Biochemist: We start with a nanobody against a DUF4159 domain-containing protein from a Verrucomicrobiota bacterium.

The target sequence is: MSGAGNIILNDDEAAILRRYLLNGGFMMVDDFWGQTEWDGFCRAMKRVFPDREPVDLRRGHPIFHCLFNLPNDLSLQTPNMPFAVRNRNTGITWEDDHDGGNTREVHFRAIFDDKGRMMVIICHNTDNGDGWEEESSDPWFFSEFSEKKNYPLGFNIIFYAMTH

The starting nanobody is: QVKLQESGGGLVQPGGSLRLSCASSVPHFINALMGWYRQAPGKQRELVAGIVEPSNPSYADSVKGRFTISRDDAKNTVFLQMNSLTTEDTAVYYCNALLLSRYRVLDYWGQGTQVTVSS

Predicted structure:
């Protein structure tokens, strides 16, 4: 799921999503930035899980190490490709043009079922999906983000979900 | 239609070596996670090795130092060099390709090749 800060779920859609997730489904949420979009996502997810809260994942979590090892000091923040290219000489990776501030820190959060299975992985302040672009990607962006961060993390997430 | 075809399996004595190959018609092979899994009788399928970036392969603990995964992107082929084999390595070995995009995850499996380590 990309652009999750603008999602609005009616009661039927929320019930379908709740049933899917509780029955072994998995959802990845990506590419939403800042506090306003976080709040919008949380409002939508409260309709799915009124009784659950997203939990912060620390960098020691298996999702960062289970298949490929992502060093703890490697920033996992990826802006969209045009933003990254414009900022290659500044090193800025946070998309600061989103409402409500709080774009600087990447947060990985999860929602678990009652048995500790991860149902939802929430990638706030990062755009992994832009890193999974094909050959038309900017070569510098591909080398610095796709290869170093987005593919190893994406494959870790999918492998973790498939084995847990 | 995408196909993965394993070859190189067979019977080998303990301490021996085998090299498995997997020929692939997977689209965008260079960006795929290519992997080898194995399934011994009565056990669940388990990861043996995986590779996307040639300099950063991943291995199961049980095979580290004995097995080497590699890929030839020009030939769309992935390999598993298996050295110092033991009877515990006896299994059907499967080639797997995982493709990741913004909208979906695609996985493809080969039919498997038997490796038997026996005196």
């Amino acid at each position: 799921m990309s652009g999750a800060g603008n999602i609005i779920l009616n009661d039927d859609e929320a019930a379908i999503l709740r049933r899917y997730l509780l029955n072994g489904g998995f959802m990845m949420v990506d590419d939403f930035w800042g506090q306003t979009e976080w709040d919008g996502f949380c409002r939508a997810m409260k309709r799915v899980f009124p009784d659950r809260e997203p939990v912060d994942l620390r960098r020691g979590h298996p999702i960062f190490h289970c298949l490929f090892n992502l060093p703890n000091d490697l920033s996992l923040q990826t802006p969209n490709m045009p933003f990254a290219v414009r900022n290659r000489n500044t090193g800025i990776t946070w998309e600061d043009d989103h409402d409500g501030g709080n774009t600087r820190e990447v947060h990985f959060r999860a929602i678990f079922d009652d048995k500790g299975r991860m149902m939802v992985i929430i990638c706030h302040n990062t755009d992994n999906g832009d890193g999974w672009e094909e050959e038309s990607s900017d070569p510098w962006f591909f080398s610095e983000f796709s290869e170093k961060k987005n593919y190893p993390l994406g494959f870790n997430i999918i492998f973790y979900a498939m084995t847990h | 239609q995408v196909k993965l075809q394993e070859s190189g399996g067979g019977l080998v004595q303990p301490g021996g070596s085998l090299r498995l190959s997997c020929a692939s018609s997977v689209p965008h092979f260079i960006n795929a996670l290519m992997g080898w899994y194995r399934q011994a009788p009565g056990k669940q399928r388990e990861l043996v090795a995986g590779i996307v970036e040639p300099s950063n392969p991943s291995y199961a603990d049980s095979v580290k130092g004995r097995f080497t995964i590699s890929r030839d992107d020009a030939k769309n082929t992935v390999f598993l060099q298996m050295n110092s084999l033991t009877t515990e390595d006896t299994a059907v070995y499967y080639c797997n390709a995982l493709l990741l995009s913004r909208y979906r995850v695609l996985d493809y499996w080969g039919q498997g090749t038997q490796v038997t380590v026996s005196s």

How does it sit?

Structural biologist: All structures and outcomes here are inferred from computed predictions, not measured. Numbering runs sequentially along each chain, without an antibody scheme.

The binder covers a largely helical, hydrophobic surface. Its L33 in CDR1 and V52 in CDR2 rest against target F68 and F155, while its S58 hydrogen-bonds to the backbone of target L67. In CDR3, L98 and L100 also meet F155, and V105 meets target I158. Framework L47 touches target F159. Among the polar contacts, binder H28 and N31 hydrogen-bond to target E134, and binder R102 pairs with a cluster of aspartates.

Biochemist: Call the best design so far the parent sequence, and compare each round with it. What does the swap V52Q do?

Structural biologist: Predicted binding is stronger, so Q52 enters the parent sequence. Valine touches target F68 and F155, whereas glutamine lies against Y151 and F155. Its longer side chain and polar tip may suit the edge of this aromatic patch.

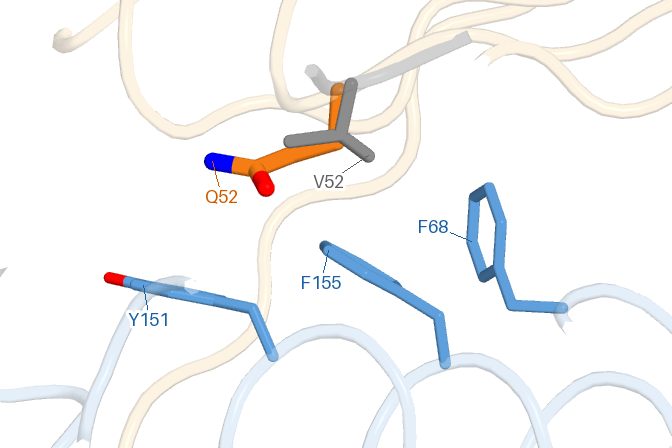
V52Q beside target F68, Y151 and F155, with the old side chain gray, the new one orange and target residues blue. Here and below, any dashes link polar atoms that lie close in one sampled model; only those that persist from model to model count as bonds in the text.

Biochemist: What about H28F, in CDR1?

Structural biologist: It weakens predicted binding, and histidine stays. Both rings lean on target E134, but only histidine hydrogen-bonds to it. Leaving a carboxylate beside a nonpolar ring probably accounts for the cost.

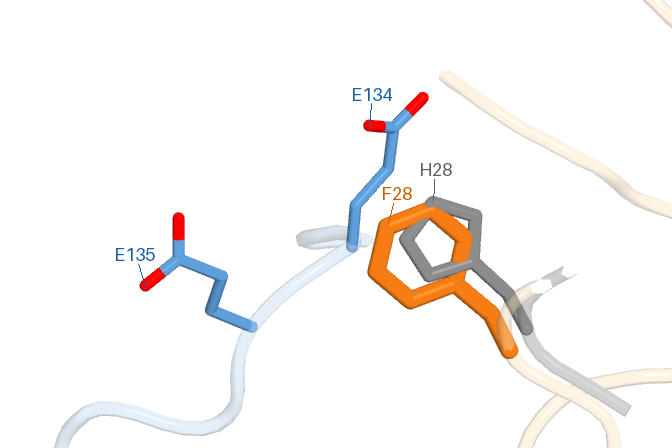
H28F with target E134 and E135.

Biochemist: And P57T, in CDR2?

Structural biologist: This gives stronger predicted binding and is carried forward. Proline has no consistent target contact, and threonine only grazes target F68, but neighbouring binder N56 now settles against that ring. The benefit may be indirect, with threonine favouring a useful loop shape.

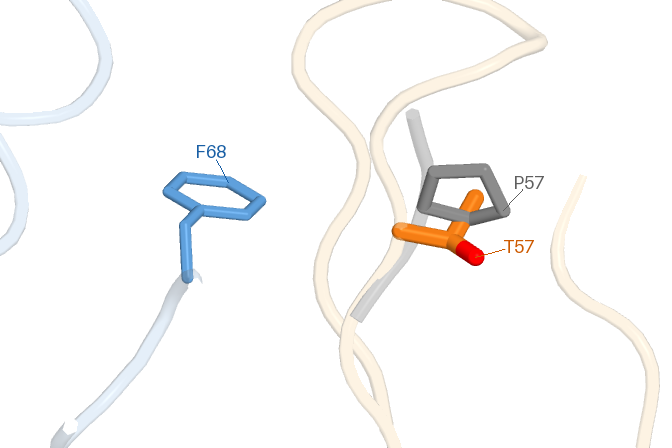
P57T near target F68.

Biochemist: How does L100Y fare in CDR3?

Structural biologist: Predicted binding is much weaker, so leucine remains. It nestles among target W132, Y151, G154 and F155. The tyrosine variant cannot be placed reliably, so I can only infer that a rigid ring with a hydroxyl is too much for this space.

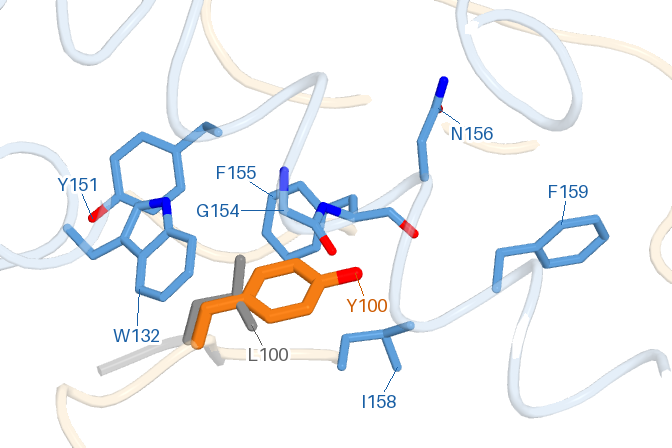
L100Y laid onto the earlier design's pose, among target residues including W132, Y151, G154 and F155.

Biochemist: What happens with L33I, in CDR1?

Structural biologist: The swap makes predicted binding far weaker and is dropped. Leucine contacts target F68 and F155, while isoleucine yields no dependable binding arrangement. The two are equally large and both hydrophobic, but isoleucine branches nearer the backbone, which suggests that leucine's particular shape matters.

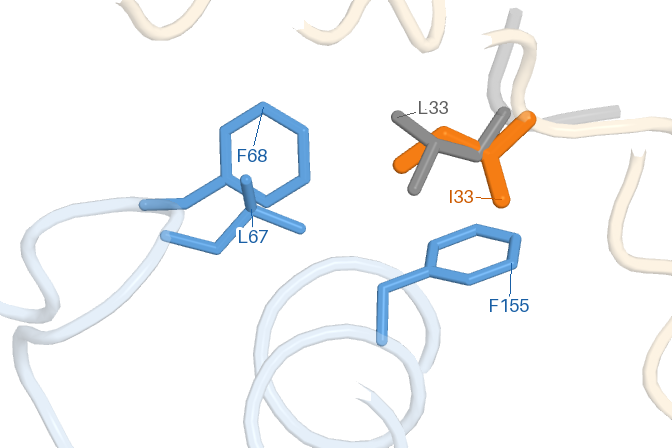
L33I with target L67, F68 and F155.

Biochemist: And R102Y, in CDR3?

Structural biologist: Binding is predicted to be weaker, so the parent sequence keeps arginine. It forms salt bridges with target D31, D127, D130 and E133. Tyrosine retains the hydrogen bond to target S2 and the contact with G129, but has no positive charge for the acidic cluster. That loss probably outweighs a new contact between binder E53 and target E147.

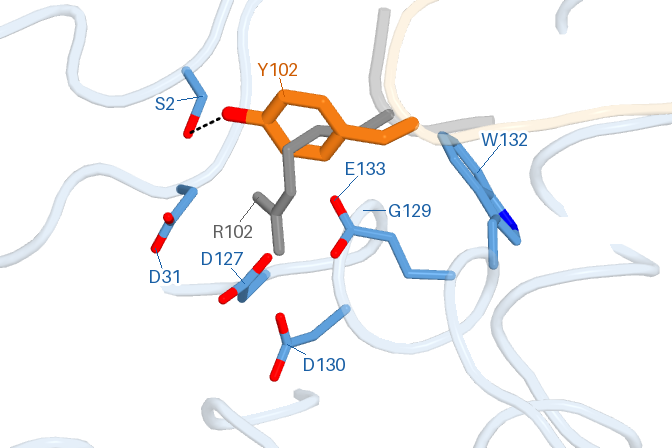
R102Y amid target residues including S2, D31, D127, D130 and E133.

Biochemist: Back in CDR2, what does N56F do?

Structural biologist: Predicted binding is about the same, and asparagine stays. Phenylalanine keeps the contact with target F68 and extends to P152, while binder L33 picks up target L67. The extra hydrophobic contact brings no clear benefit.

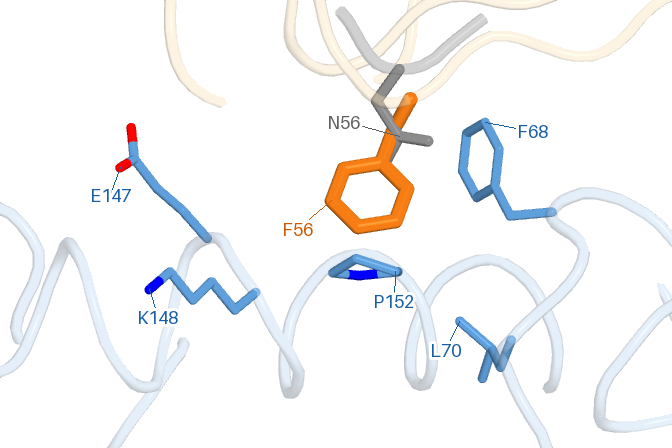
N56F with nearby target residues including F68 and P152.

Biochemist: What about L33P?

Structural biologist: Much weaker predicted binding rules it out. Leucine's packing against target F68 and F155 gives way to a complex too uncertain to interpret. Proline is shorter, constrains the backbone and lacks an amide hydrogen, so it may disturb both the fit and the local fold.

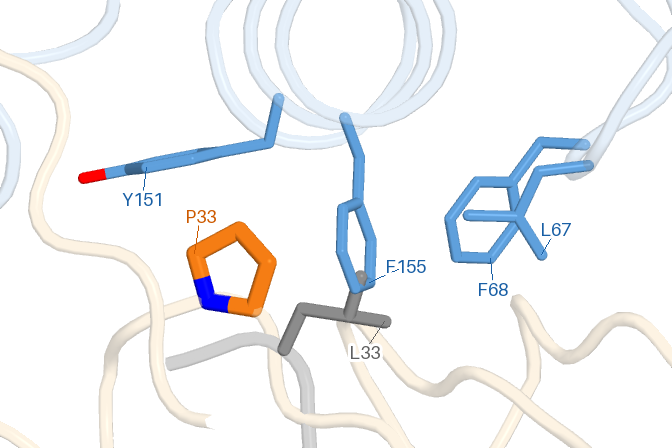
L33P beside target L67, F68, Y151 and F155.

Biochemist: This round combines E53I in CDR2 with L98M in CDR3. What follows?

Structural biologist: Together they strengthen predicted binding, and both join the parent sequence. Binder E53 sits near target E147, a like charge; isoleucine removes that pairing and hardly touches E147. Methionine keeps leucine's contact with target F155 and also reaches I158.

Meanwhile, binder Q52 trades target F155 for P152 and hydrogen-bonds to the E147 backbone, and binder L33 gains target L67. Less repulsion and better packing are both plausible, but this round cannot separate the swaps.

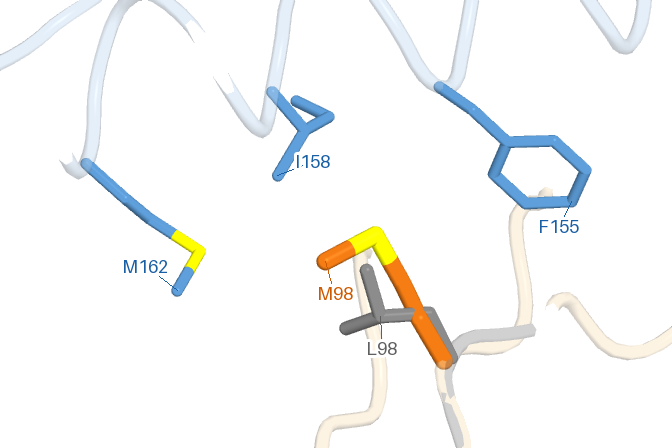
L98M with target F155, I158 and M162.

Biochemist: And Q52A together with I53L?

Structural biologist: There is little change in predicted binding, so neither is adopted. Alanine touches target F68 and F155, giving up glutamine's contact with P152 and its bond to the E147 backbone. Leucine, like isoleucine, only brushes E147. Gains elsewhere may compensate: binder H28 and N31 hydrogen-bond to target E134, and binder P54 meets E147.

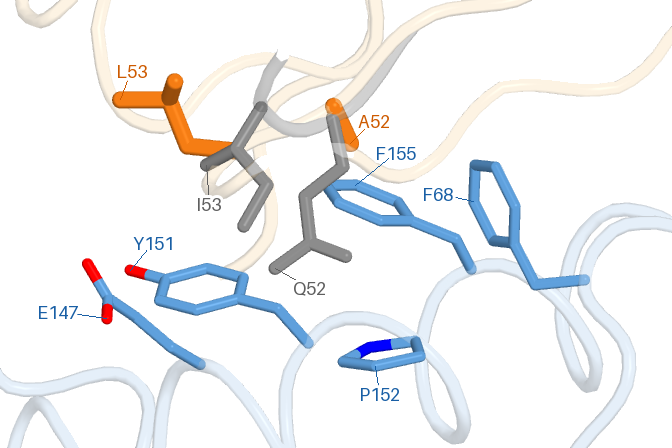
Q52A and I53L near target F68, E147, Y151, P152 and F155.

Biochemist: What does T57G do?

Structural biologist: It leaves predicted binding far weaker, and threonine is retained. Glycine loses only a glancing contact with target F68, but binder Q52 also shifts toward target Y151 and F155, losing P152 and the E147 backbone bond. Since threonine beats both constrained proline and flexible glycine, its role may be to support a particular CDR2 conformation.

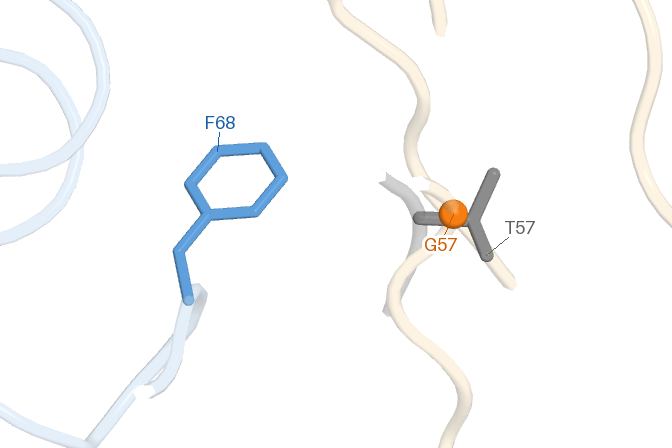
T57G beside target F68.

Biochemist: How does L33I fare in the current parent sequence?

Structural biologist: Again predicted binding is much weaker, and leucine stays. This time isoleucine can be placed: it touches target F68 and F155 but misses L67, and binder L100 loses target Y151. That fits the idea that moving the branch point spoils the packing, even with hydrophobicity preserved.

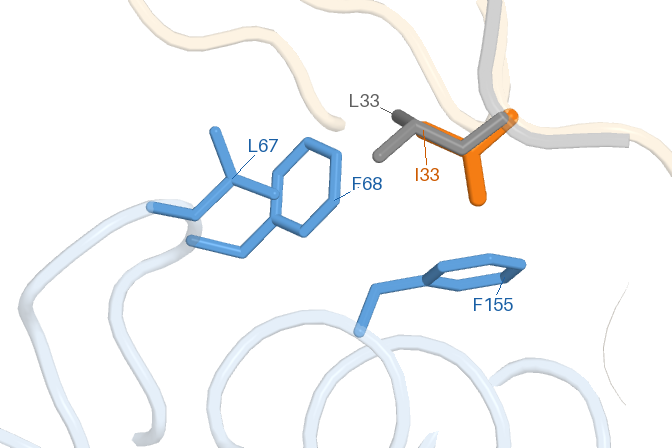
L33I against target L67, F68 and F155.

Biochemist: What about S101R, in CDR3?

Structural biologist: Predicted binding is essentially unchanged, so serine remains. It only skims target W132, whereas arginine hydrogen-bonds to that residue's backbone and forms a salt bridge with target E135. Binder Y103 also meets target S2. Perhaps the cost of ordering arginine and removing its surrounding water cancels these gains.

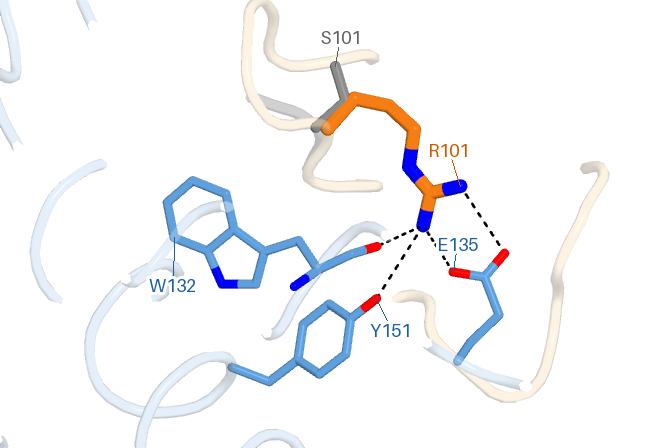
S101R with target W132, E135 and Y151.

Biochemist: And L33Y paired with S58D, in CDR2?

Structural biologist: The pair is predicted to bind far more weakly, and neither swap is kept. In the parent sequence, both positions touch target L67 and F68, with serine bonding to the L67 backbone. The variant has no trustworthy placement. Tyrosine's bulk or aspartate's charge could disrupt this hydrophobic patch, but their effects are entangled here.

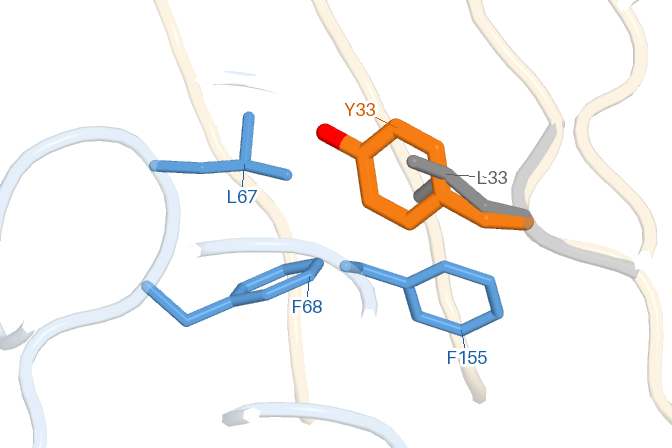
L33Y laid onto the earlier design's pose, beside target L67, F68 and F155.

Biochemist: What comes of N31F, in CDR1?

Structural biologist: Predicted binding holds about level, and the parent sequence stands. Asparagine lies against target E135 and Y151, while phenylalanine meets E134 and F142 instead. Binder L100 also loses target Y151. This looks like an exchange of contacts with similar overall value.

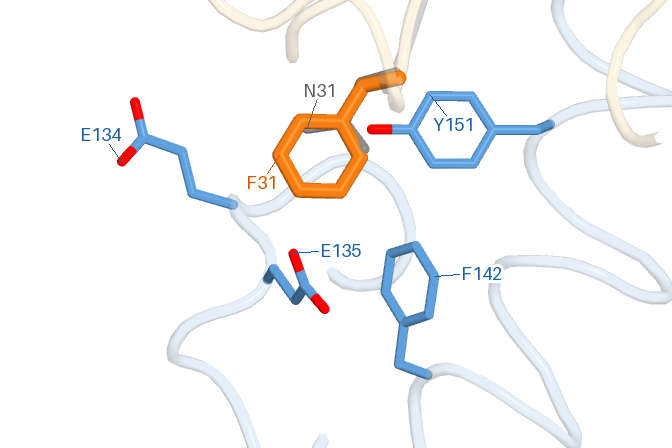
N31F among target E134, E135, F142 and Y151.

Biochemist: And L33Y on its own?

Structural biologist: Predicted binding is far weaker, so it is rejected. The nanobody adopts a different pose, with tyrosine against target Y20, N23, G24 and G25 and hydrogen-bonded to the N23 backbone. Possibly the ring cannot fit where leucine meets target L67, F68 and F155. L33Y is thus damaging without S58D, whose own effect remains unknown.

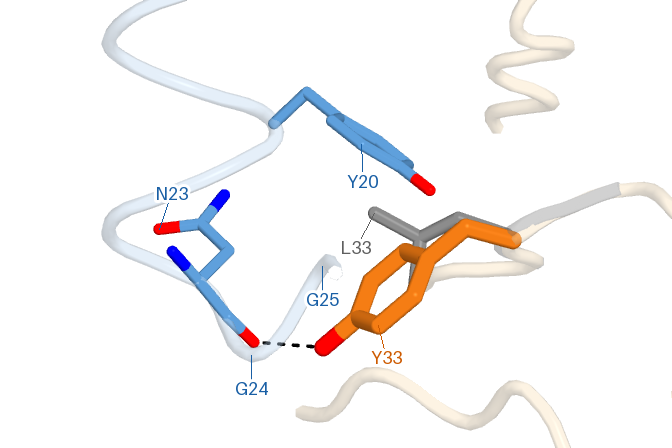
L33Y near target Y20, N23, G24 and G25, with the old binder laid onto the new pose.

Biochemist: What about L33W with M98W?

Structural biologist: These swaps greatly weaken predicted binding, and both are discarded. Binder L33 and M98 share target F155, with leucine also touching L67 and F68, and methionine I158. No reliable complex emerges with the tryptophans. Crowding is plausible, though neither swap can be blamed individually.

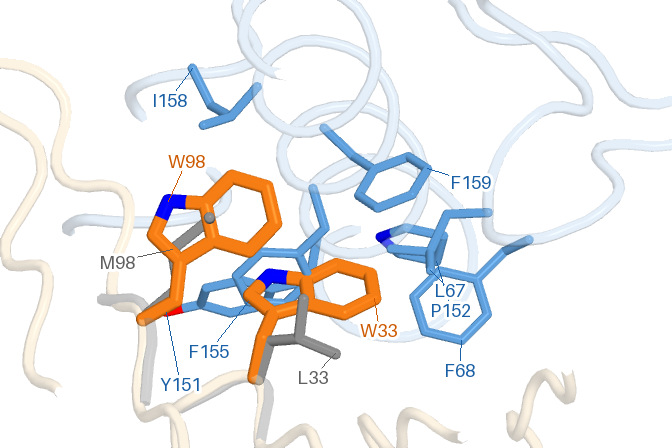
L33W and M98W laid onto the earlier design's pose, with target residues including L67, F68, F155 and I158.

Biochemist: Which design comes out best overall?

Structural biologist: The one carrying V52Q, E53I, P57T and L98M. Its predicted binding is much stronger than the starting design's, and its interface is modelled with confidence.

Its sequence is: QVKLQESGGGLVQPGGSLRLSCASSVPHFINALMGWYRQAPGKQRELVAGIQIPSNTSYADSVKGRFTISRDDAKNTVFLQMNSLTTEDTAVYYCNAMLLSRYRVLDYWGQGTQVTVSS

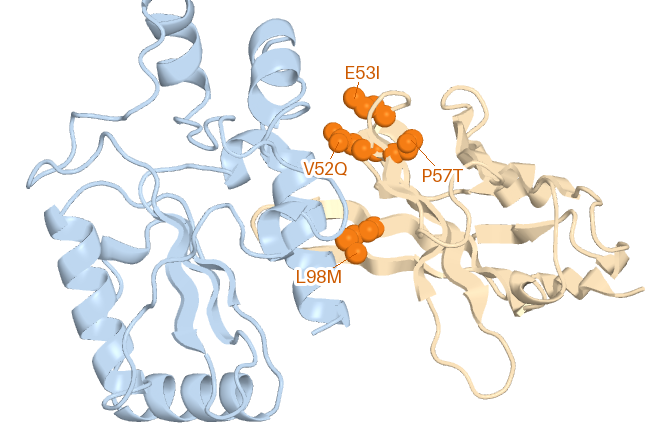
The whole final complex, with the target pale blue, the binder pale orange and side chains that differ from the start as orange spheres.

Biochemist: So what does this target want from a binder?

Structural biologist: The predictions favour closely fitting aliphatic side chains around target F155. Binder L33 is preferred to every replacement tried against target L67, F68 and F155, and binder L100 suits the space beside target W132 and Y151 far better than tyrosine. Binder M98 and V105 cover target I158, and binder L47 covers F159, although M98 is only introduced alongside I53, and the other two are never varied.

Around that core, they favour complementary polar chemistry: positive R102 facing the target's acidic cluster, and histidine over phenylalanine at binder position 28. In the best design, binder position 53 is uncharged near target E147, and binder Q52 and S58 hydrogen-bond to the target backbone, though alanine at 52 does about as well when paired with L53. Threonine is favoured at binder position 57, probably for loop shape.

They argue against reshaping L33, putting tyrosine at 100, removing the charge at 102 or placing glycine at 57. New contacts at binder positions 31, 56 and 101 leave predicted binding about the same, so preserving the core's fit appears to matter more than adding contacts around its edge.